# Designing a minibinder against an isoprenyl transferase

The target, isoprenyl transferase from *Campylobacter jejuni*: MNELKHLAVVMDGNRRWARAKGFLAKLGYSQGVKTMQKLMEVCMEENISNLSLFAFSTENWKRPKDEIDFIFELLDRCLDEALEKFEKNNVRLRAIGDLSRLEDKVREKITLVEEKTKHCDALCVNLAISYGARDEIIRAAKRVIEKKLELNEENLTQNLDLPLDVDLMLRVGNAKRLSNFLLWQCSYAEIYFSETLFPSLTKREFKRIIKEFRNRERTFGK

The starting binder, 65 residues long: SKEDIKKAFREMARAFAKVTEYMLDKGLIDEDEMDELDDILDKMTIEIYEKHGIDPLDLDDDDDD

Predicted starting complex, target first:
Amino acid sequence: MNELKHLAVVMDGNRRWARAKGFLAKLGYSQGVKTMQKLMEVCMEENISNLSLFAFSTENWKRPKDEIDFIFELLDRCLDEALEKFEKNNVRLRAIGDLSRLEDKVREKITLVEEKTKHCDALCVNLAISYGARDEIIRAAKRVIEKKLELNEENLTQNLDLPLDVDLMLRVGNAKRLSNFLLWQCSYAEIYFSETLFPSLTKREFKRIIKEFRNRERTFGK
Amino acid sequence: SKEDIKKAFREMARAFAKVTEYMLDKGLIDEDEMDELDDILDKMTIEIYEKHGIDPLDLDDDDDD
């Protein structure tokens, strides 16, 4: 059985989903939050210990200000819910990326959730905000050099924002690319591309994808 | 009524999406232009909804039966 400890997801198709339904395009992000909640539930039910979510890339900063504001209002509400619920559900939050670009109040709330949940170990949600994998790799290399460590695979990995290899990378929304998400960590990852728009994904579909991944190790080894 | 206004704007948004998806697929517009058109429609919809006391963030889709 192929062990699945770290699931990474590139969420896409929110605006397309909303538009096809006749909703405001930005309401797709709200439905995407509901799908993200389903995914966290599936991870806990399936004993997946790490879920990494590509929430906001450096490219997303060029979107219209009112859309960025809407996304961060959703994030703020998600963080409030995390403050209330994550610790008691044994869920840890970790933010990765260049957080210096975030407003102070958002960064402070992220820090508060991280501190409140740092002891939780049933699921770690790694939230990539203002994230780029190439930037992460360069920053990790600088840390290795600054610490006067040998520049090798192990030392670079331990100095990443997230020093944990990905087992399965799920990309939804009909795009077949990694979009600069967790490139180092995906070196040996299986990559699954889905045509389904993120807001349309169900718990059943998530479980099916997980089951297919797990069965491959048994098939490969036999 | 509020429901009539919501229904009209949702029908318009679906038709709009079909047109913009067609133009994008044919290369008549790019993704930045599509996003700009979507933003224009969203702004107009929000203005009308707010004037009539309709919550623009409500995902009520029960009328598609």

The site on the target includes a basic helix carrying Arg15, Arg19 and Lys21, followed by a loop of Gly22, Phe23 and Leu24, with Leu27 just beyond. The binder faces it with two helices and an acidic tail. All structures and binding effects here are computed, not measured. Each mutant is compared with the parent sequence, meaning the best design so far.

## 1. A17Q, T45F, L57F and D61W

The binder's Ala17 rests against the target's Arg19, Thr45 against Leu24, Leu57 against Leu27 and Phe70, and Asp61 against Phe23. Would enlarging all four make the binder better?

Probably not; it looks worse, and no reliable bound arrangement emerges. Crowding is plausible, but no single replacement can be blamed.

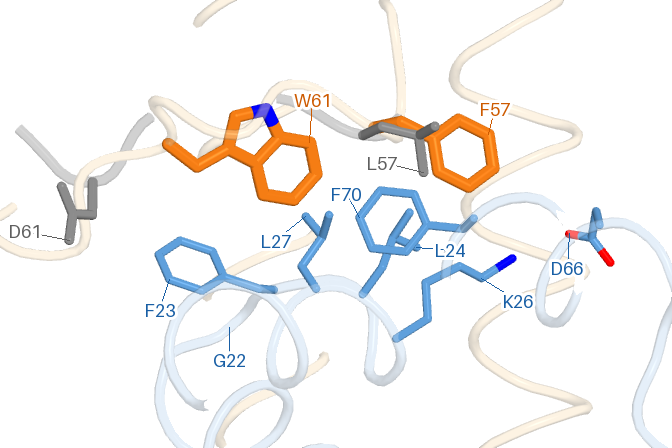
L57F and D61W near target Phe23, Leu27 and Phe70, with the old binder overlaid on the new pose, old side chains gray, new ones orange and target residues blue. Each close-up shows one of several predicted models, with close polar atoms joined by dashes; only those that persist from model to model count as bonds in the text.

## 2. D61E

Asp61, in the binder's tail, lies against the target's Phe23. What happens to affinity when D61E lengthens it by one carbon?

Predicted affinity holds about steady, and Asp61 stays. Glu61 finds no lasting partner, while the binder's Asp60 moves against Phe23. The tail seems flexible enough for a neighbour to stand in.

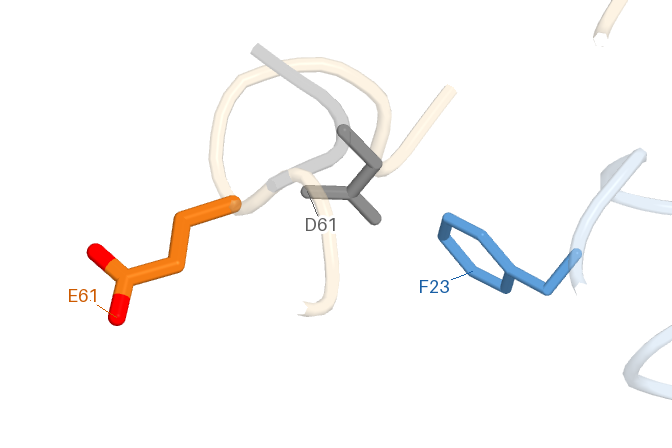
D61E beside target Phe23.

## 3. E21Q, D35K, D38E and D61W

The binder's Glu21 grazes the target's Arg16, Asp35 forms a salt bridge with Arg15, Asp38 bridges to Arg15 and Arg19, and Asp61 touches Phe23. Would a mutant with these four replacements be preferred over the parent sequence?

No, the parent is predicted to bind better, and the mutant cannot be placed with confidence. Lysine at 35 may repel the target's arginines, though its effect is not isolated.

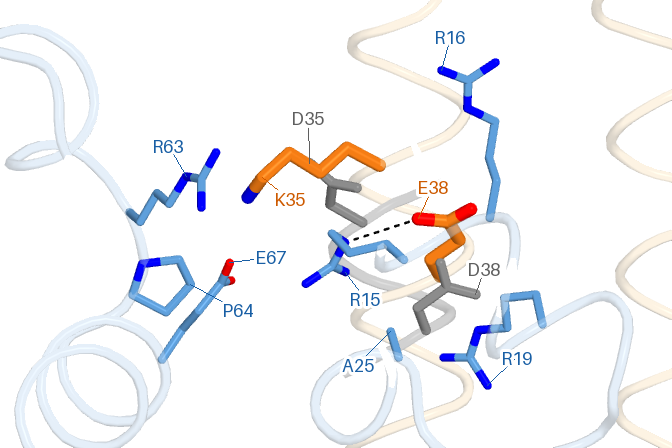
D38E and D35K near target Arg15, Arg16 and Arg19.

## 4. L41K

Leu41, on the binder's second helix, only brushes the target's Arg19. Would the L41K mutant outcompete the parent sequence?

Yes, the prediction is that it would, and L41K is carried forward. Lys41 itself just skims the target's Phe23, but the binder's Asp35 gains a backbone hydrogen bond to Arg15 and a salt bridge with Arg19. The benefit may be indirect, arising from how the helix sits.

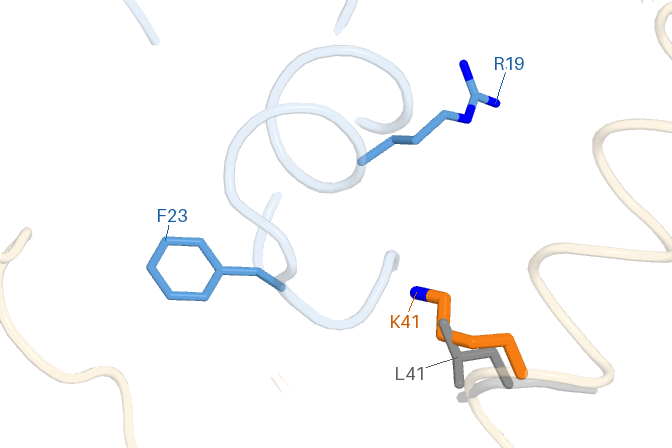
L41K with target Arg19 and Phe23.

## 5. R10N

Arg10, on the binder's first helix, hydrogen-bonds to the backbone of the target's Lys21 and lies across Gly22 and Phe23. If we introduce R10N, does binding go down?

Yes, predicted binding drops sharply, leaving no trustworthy pose. Asparagine can donate hydrogen bonds too, but is probably too short to reach that backbone and cover the loop.

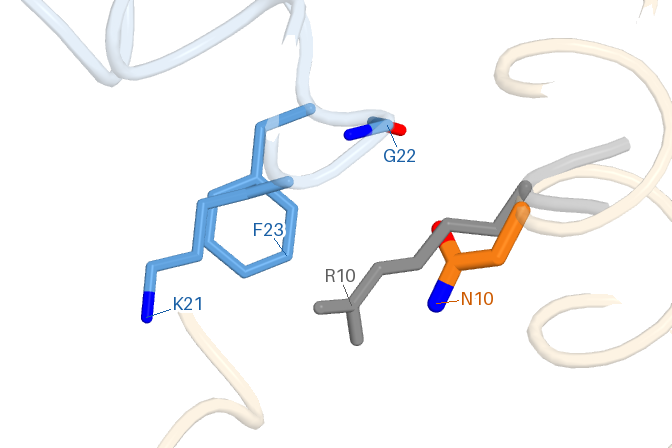
R10N near target Lys21, Gly22 and Phe23.

## 6. R14W

One turn along, the binder's Arg14 makes only glancing contact with the target's Lys21 and Gly22. Would R14W make the binder better?

Probably not; it looks worse. Trp14 leans on the target's Lys21 and hydrogen-bonds to the backbone there and at Ala20. Other contacts shift, with the binder's Arg10 leaving Gly22 and its Asp35 losing the bridge to Arg19. Accommodating the large ring may cost more than the new bonds repay.

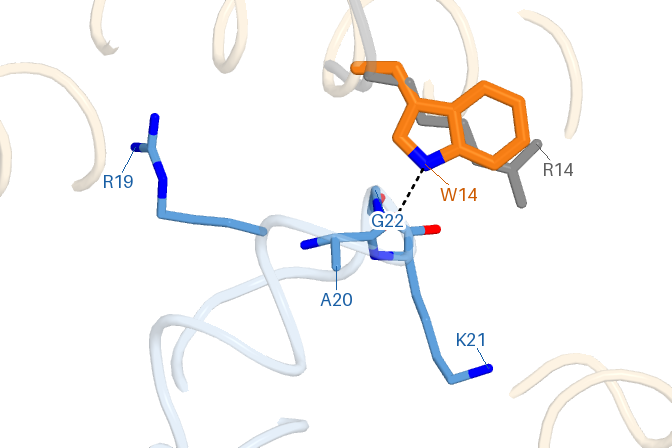
R14W near target Ala20, Lys21 and Gly22.

## 7. K41L, T45E, L57D and L59D

The binder's Lys41 skims the target's Phe23, Thr45 touches Leu24, Leu57 meets Lys26 and Leu27, and Leu59 covers Phe23 and Leu27. What happens to affinity when leucine returns at 41 and the other three become acidic?

Predicted affinity falls steeply, and the binder's placement becomes uncertain. Burying several charges against a hydrophobic patch is likely costly, but that effect cannot be separated from undoing L41K.

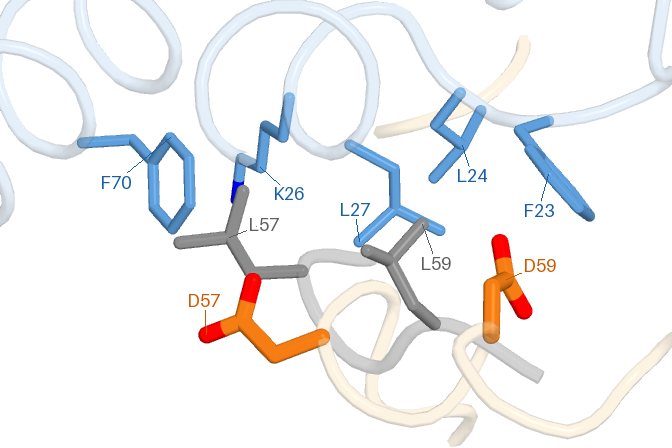
L59D and L57D near target Phe23, Lys26 and Leu27, with the old binder overlaid on the new pose.

## 8. A13R

Ala13, on the binder's first helix, sits against the target's Gly22. Would the A13R mutant be preferred over the parent sequence?

No, the parent is expected to bind better. Arg13 keeps the contact and adds a hydrogen bond to the Gly22 backbone, but the binder's Asp35 loses its bridge to the target's Arg19, and Ile46 leaves Leu24. A long side chain here may nudge the second helix out of place.

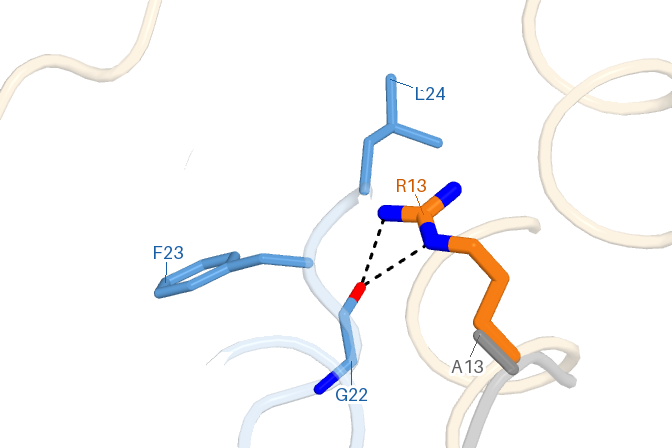
A13R beside target Gly22, Phe23 and Leu24.

## 9. R14Q

The binder's Arg14 still lies at the fringe of the target's Lys21 and Gly22. Would the R14Q mutant outcompete the parent sequence?

Plausibly not; they look evenly matched, so Arg14 stays. Gln14 settles more closely against both residues, to no predicted advantage. The positive charge seems dispensable here, although tryptophan is a poor substitute.

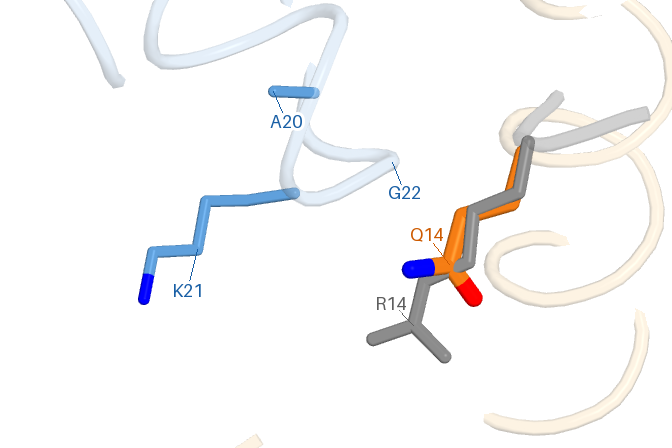
R14Q near target Ala20, Lys21 and Gly22.

## 10. A17R

Ala17, on the binder's first helix, tucks against the target's Arg19. If we introduce A17R, does binding go down?

Yes, it is predicted to drop a long way, with no dependable complex. Arginine probably brings both excess bulk and like charge up to Arg19. The poor result of mutant 1, which includes A17Q, is consistent with a need for something small.

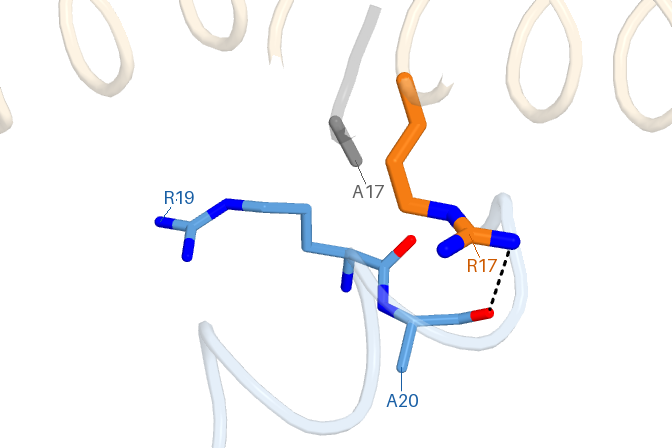
A17R beside target Arg19 and Ala20.

## 11. L59M

Leu59, in the binder's tail, rests on the target's Phe23 and Leu27. Would L59M make the binder better?

Probably not; it looks slightly worse. Methionine, also hydrophobic but more flexible, touches the same two residues. Contacts elsewhere are both gained and lost, and they do not clearly explain the small decline.

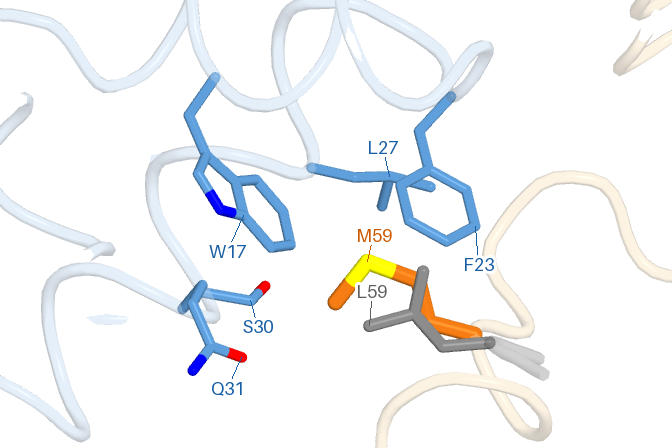
L59M near target Trp17, Phe23 and Leu27.

## 12. D42I

Asp42, on the binder's second helix, touches the target's Leu24 and hydrogen-bonds to the backbone of Ala25. What happens to affinity when D42I is introduced?

Computed affinity falls heavily, and no convincing pose remains. Isoleucine's side chain cannot accept a hydrogen bond, so the likely cost is a lost anchor to the target's backbone.

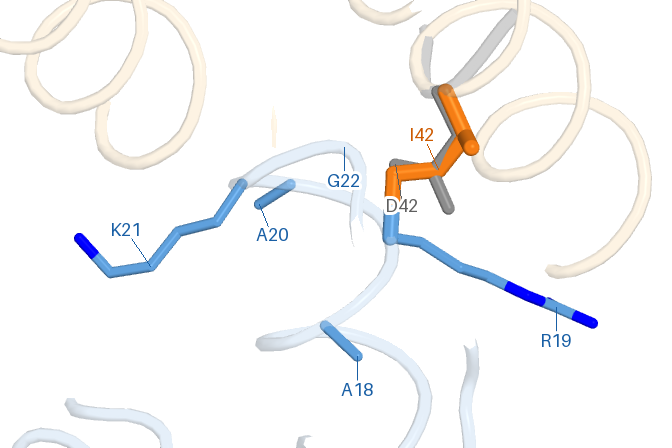
D42I with target Arg19, Lys21 and Gly22, the old binder overlaid on the new pose.

## 13. L59Y

The binder's Leu59 contacts the target's Phe23 and Leu27. Would the aromatic L59Y mutant be preferred over the parent sequence?

No; neither is predicted to bind better, and Leu59 stays. Tyr59 keeps both contacts and reaches the target's Trp17, while the binder's Thr20 hydrogen-bonds to Arg19 and its Lys43 pairs with Asp66. The binder's Arg10 loses touch with Gly22, but why the additions bring no net gain is unclear.

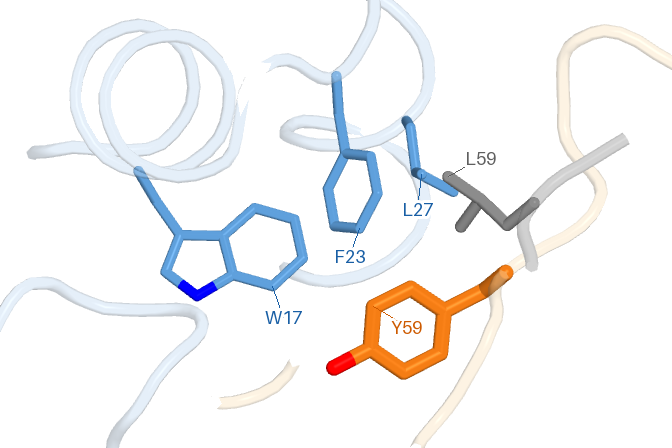
L59Y among target Trp17, Phe23 and Leu27.

## 14. A13Q, M34Y, D35E and L57Y

The binder's Ala13 touches the target's Gly22, Met34 lies against Arg19, Asp35 bridges to Arg15 and Arg19, and Leu57 meets Lys26 and Leu27. Would a mutant enlarging all four outcompete the parent sequence?

No, it is expected to lose by a wide margin, and its position on the target is unresolved. Added bulk may spoil the fit, but the individual effects are unknown.

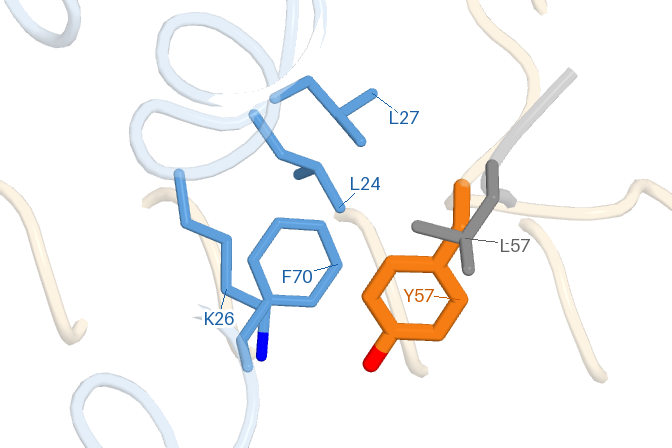
L57Y near target Leu24, Lys26, Leu27 and Phe70.

## 15. D35Y

Asp35, on the binder's second helix, forms salt bridges with the target's Arg15 and Arg19, and also lies against Arg15 with a backbone hydrogen bond. If we introduce D35Y, does binding go down?

No, predicted binding goes up, and D35Y joins L41K in the parent sequence. Tyr35 gives up both salt bridges but keeps the other Arg15 contacts. The target's Arg19 gains hydrogen bonds with the binder's Thr20 and Ala17 backbone. An aromatic ring can lie favorably along an arginine, which may explain the gain, together with the new partners for Arg19.

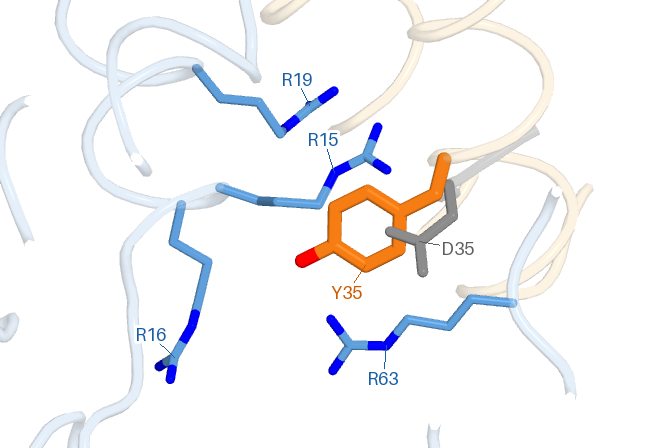
D35Y near target Arg15, Arg16 and Arg19.

## 16. L59D

The binder's Leu59 remains against the target's Phe23 and Leu27. Would L59D make the binder better?

Probably not; it looks unchanged, and the parent is kept. Asp59 touches the same residues despite its charge, suggesting a partly exposed, tolerant position. L59D alone is therefore unlikely to explain mutant 7, though the parents differ.

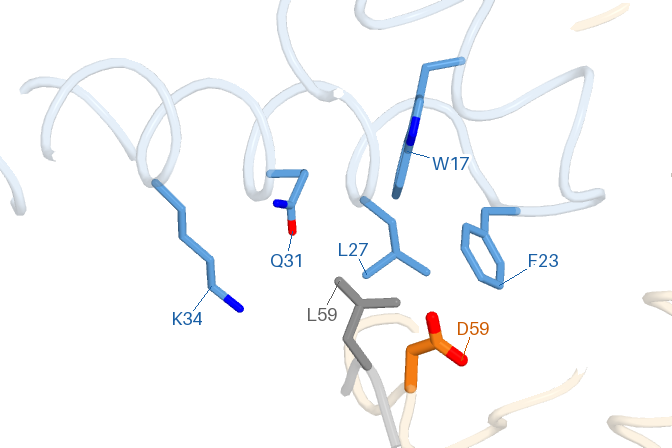
L59D near target Phe23, Leu27 and Lys34.

## 17. M44A, E47K, L59M and D64L

The binder's Met44 and Glu47, on the second helix, and Asp64, in the tail, have no lasting target partners, while Leu59 touches the target's Phe23 and Leu27. What happens to affinity when all four are replaced?

Predicted affinity rises, and all four replacements are kept. Ala44 and Lys47 make no persistent contact, and Met59 retains leucine's partners. Leu64 reaches the target's Trp17 and makes a backbone hydrogen bond to Lys21, while the binder's Lys43 pairs with the target's Asp66. A new hydrophobic foothold for the tail is a plausible reason, but no replacement can be credited alone.

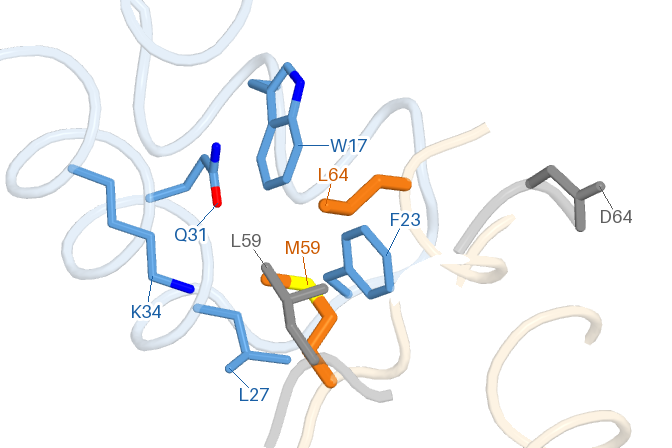
L59M and D64L near target Trp17, Phe23 and Leu27.

## The resulting design

Mutant 17 is the best overall: SKEDIKKAFREMARAFAKVTEYMLDKGLIDEDEMYELDDIKDKATIKIYEKHGIDPLDMDDDDLD

It carries D35Y, L41K, M44A, E47K, L59M and D64L. It is predicted to bind far better than the starting binder, with moderate confidence in the modelled interface.

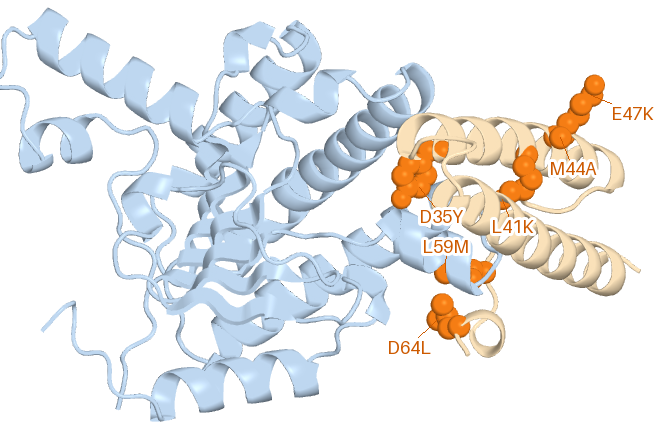
The final complex, with the target pale blue, the binder pale orange and side chains that differ from the start as orange spheres.

## What this target wants from a binder

The predictions favor side chains that hydrogen-bond to the target's backbone on either side of its loop: binder Arg10 to Lys21, and binder Asp42 to Ala25. They also favor small residues at binder positions 13 and 17, where the first helix closely approaches the target's Gly22 and Arg19.

Around the target's Arg15 and Arg19, the preferred design combines acidic Glu21, Asp38 and Asp39 with polar Thr20 and aromatic Tyr35. Lysine is favored over leucine at nearby position 41. The binder's Thr45, Ile46, Leu57 and Met59 cover the target's Phe23, Leu24 and Leu27 with mostly nonpolar surface, and Leu64 may help at the target's Trp17. Binder position 59 accepts varied chemistry.

The predictions argue against shortening Arg10, making Asp42 hydrophobic, placing arginine at 13 or 17 or tryptophan at 14, and adding bulk or charge at several contact positions together. Extra contacts alone do not reliably improve predicted binding, so judge each replacement by its effect across the whole interface.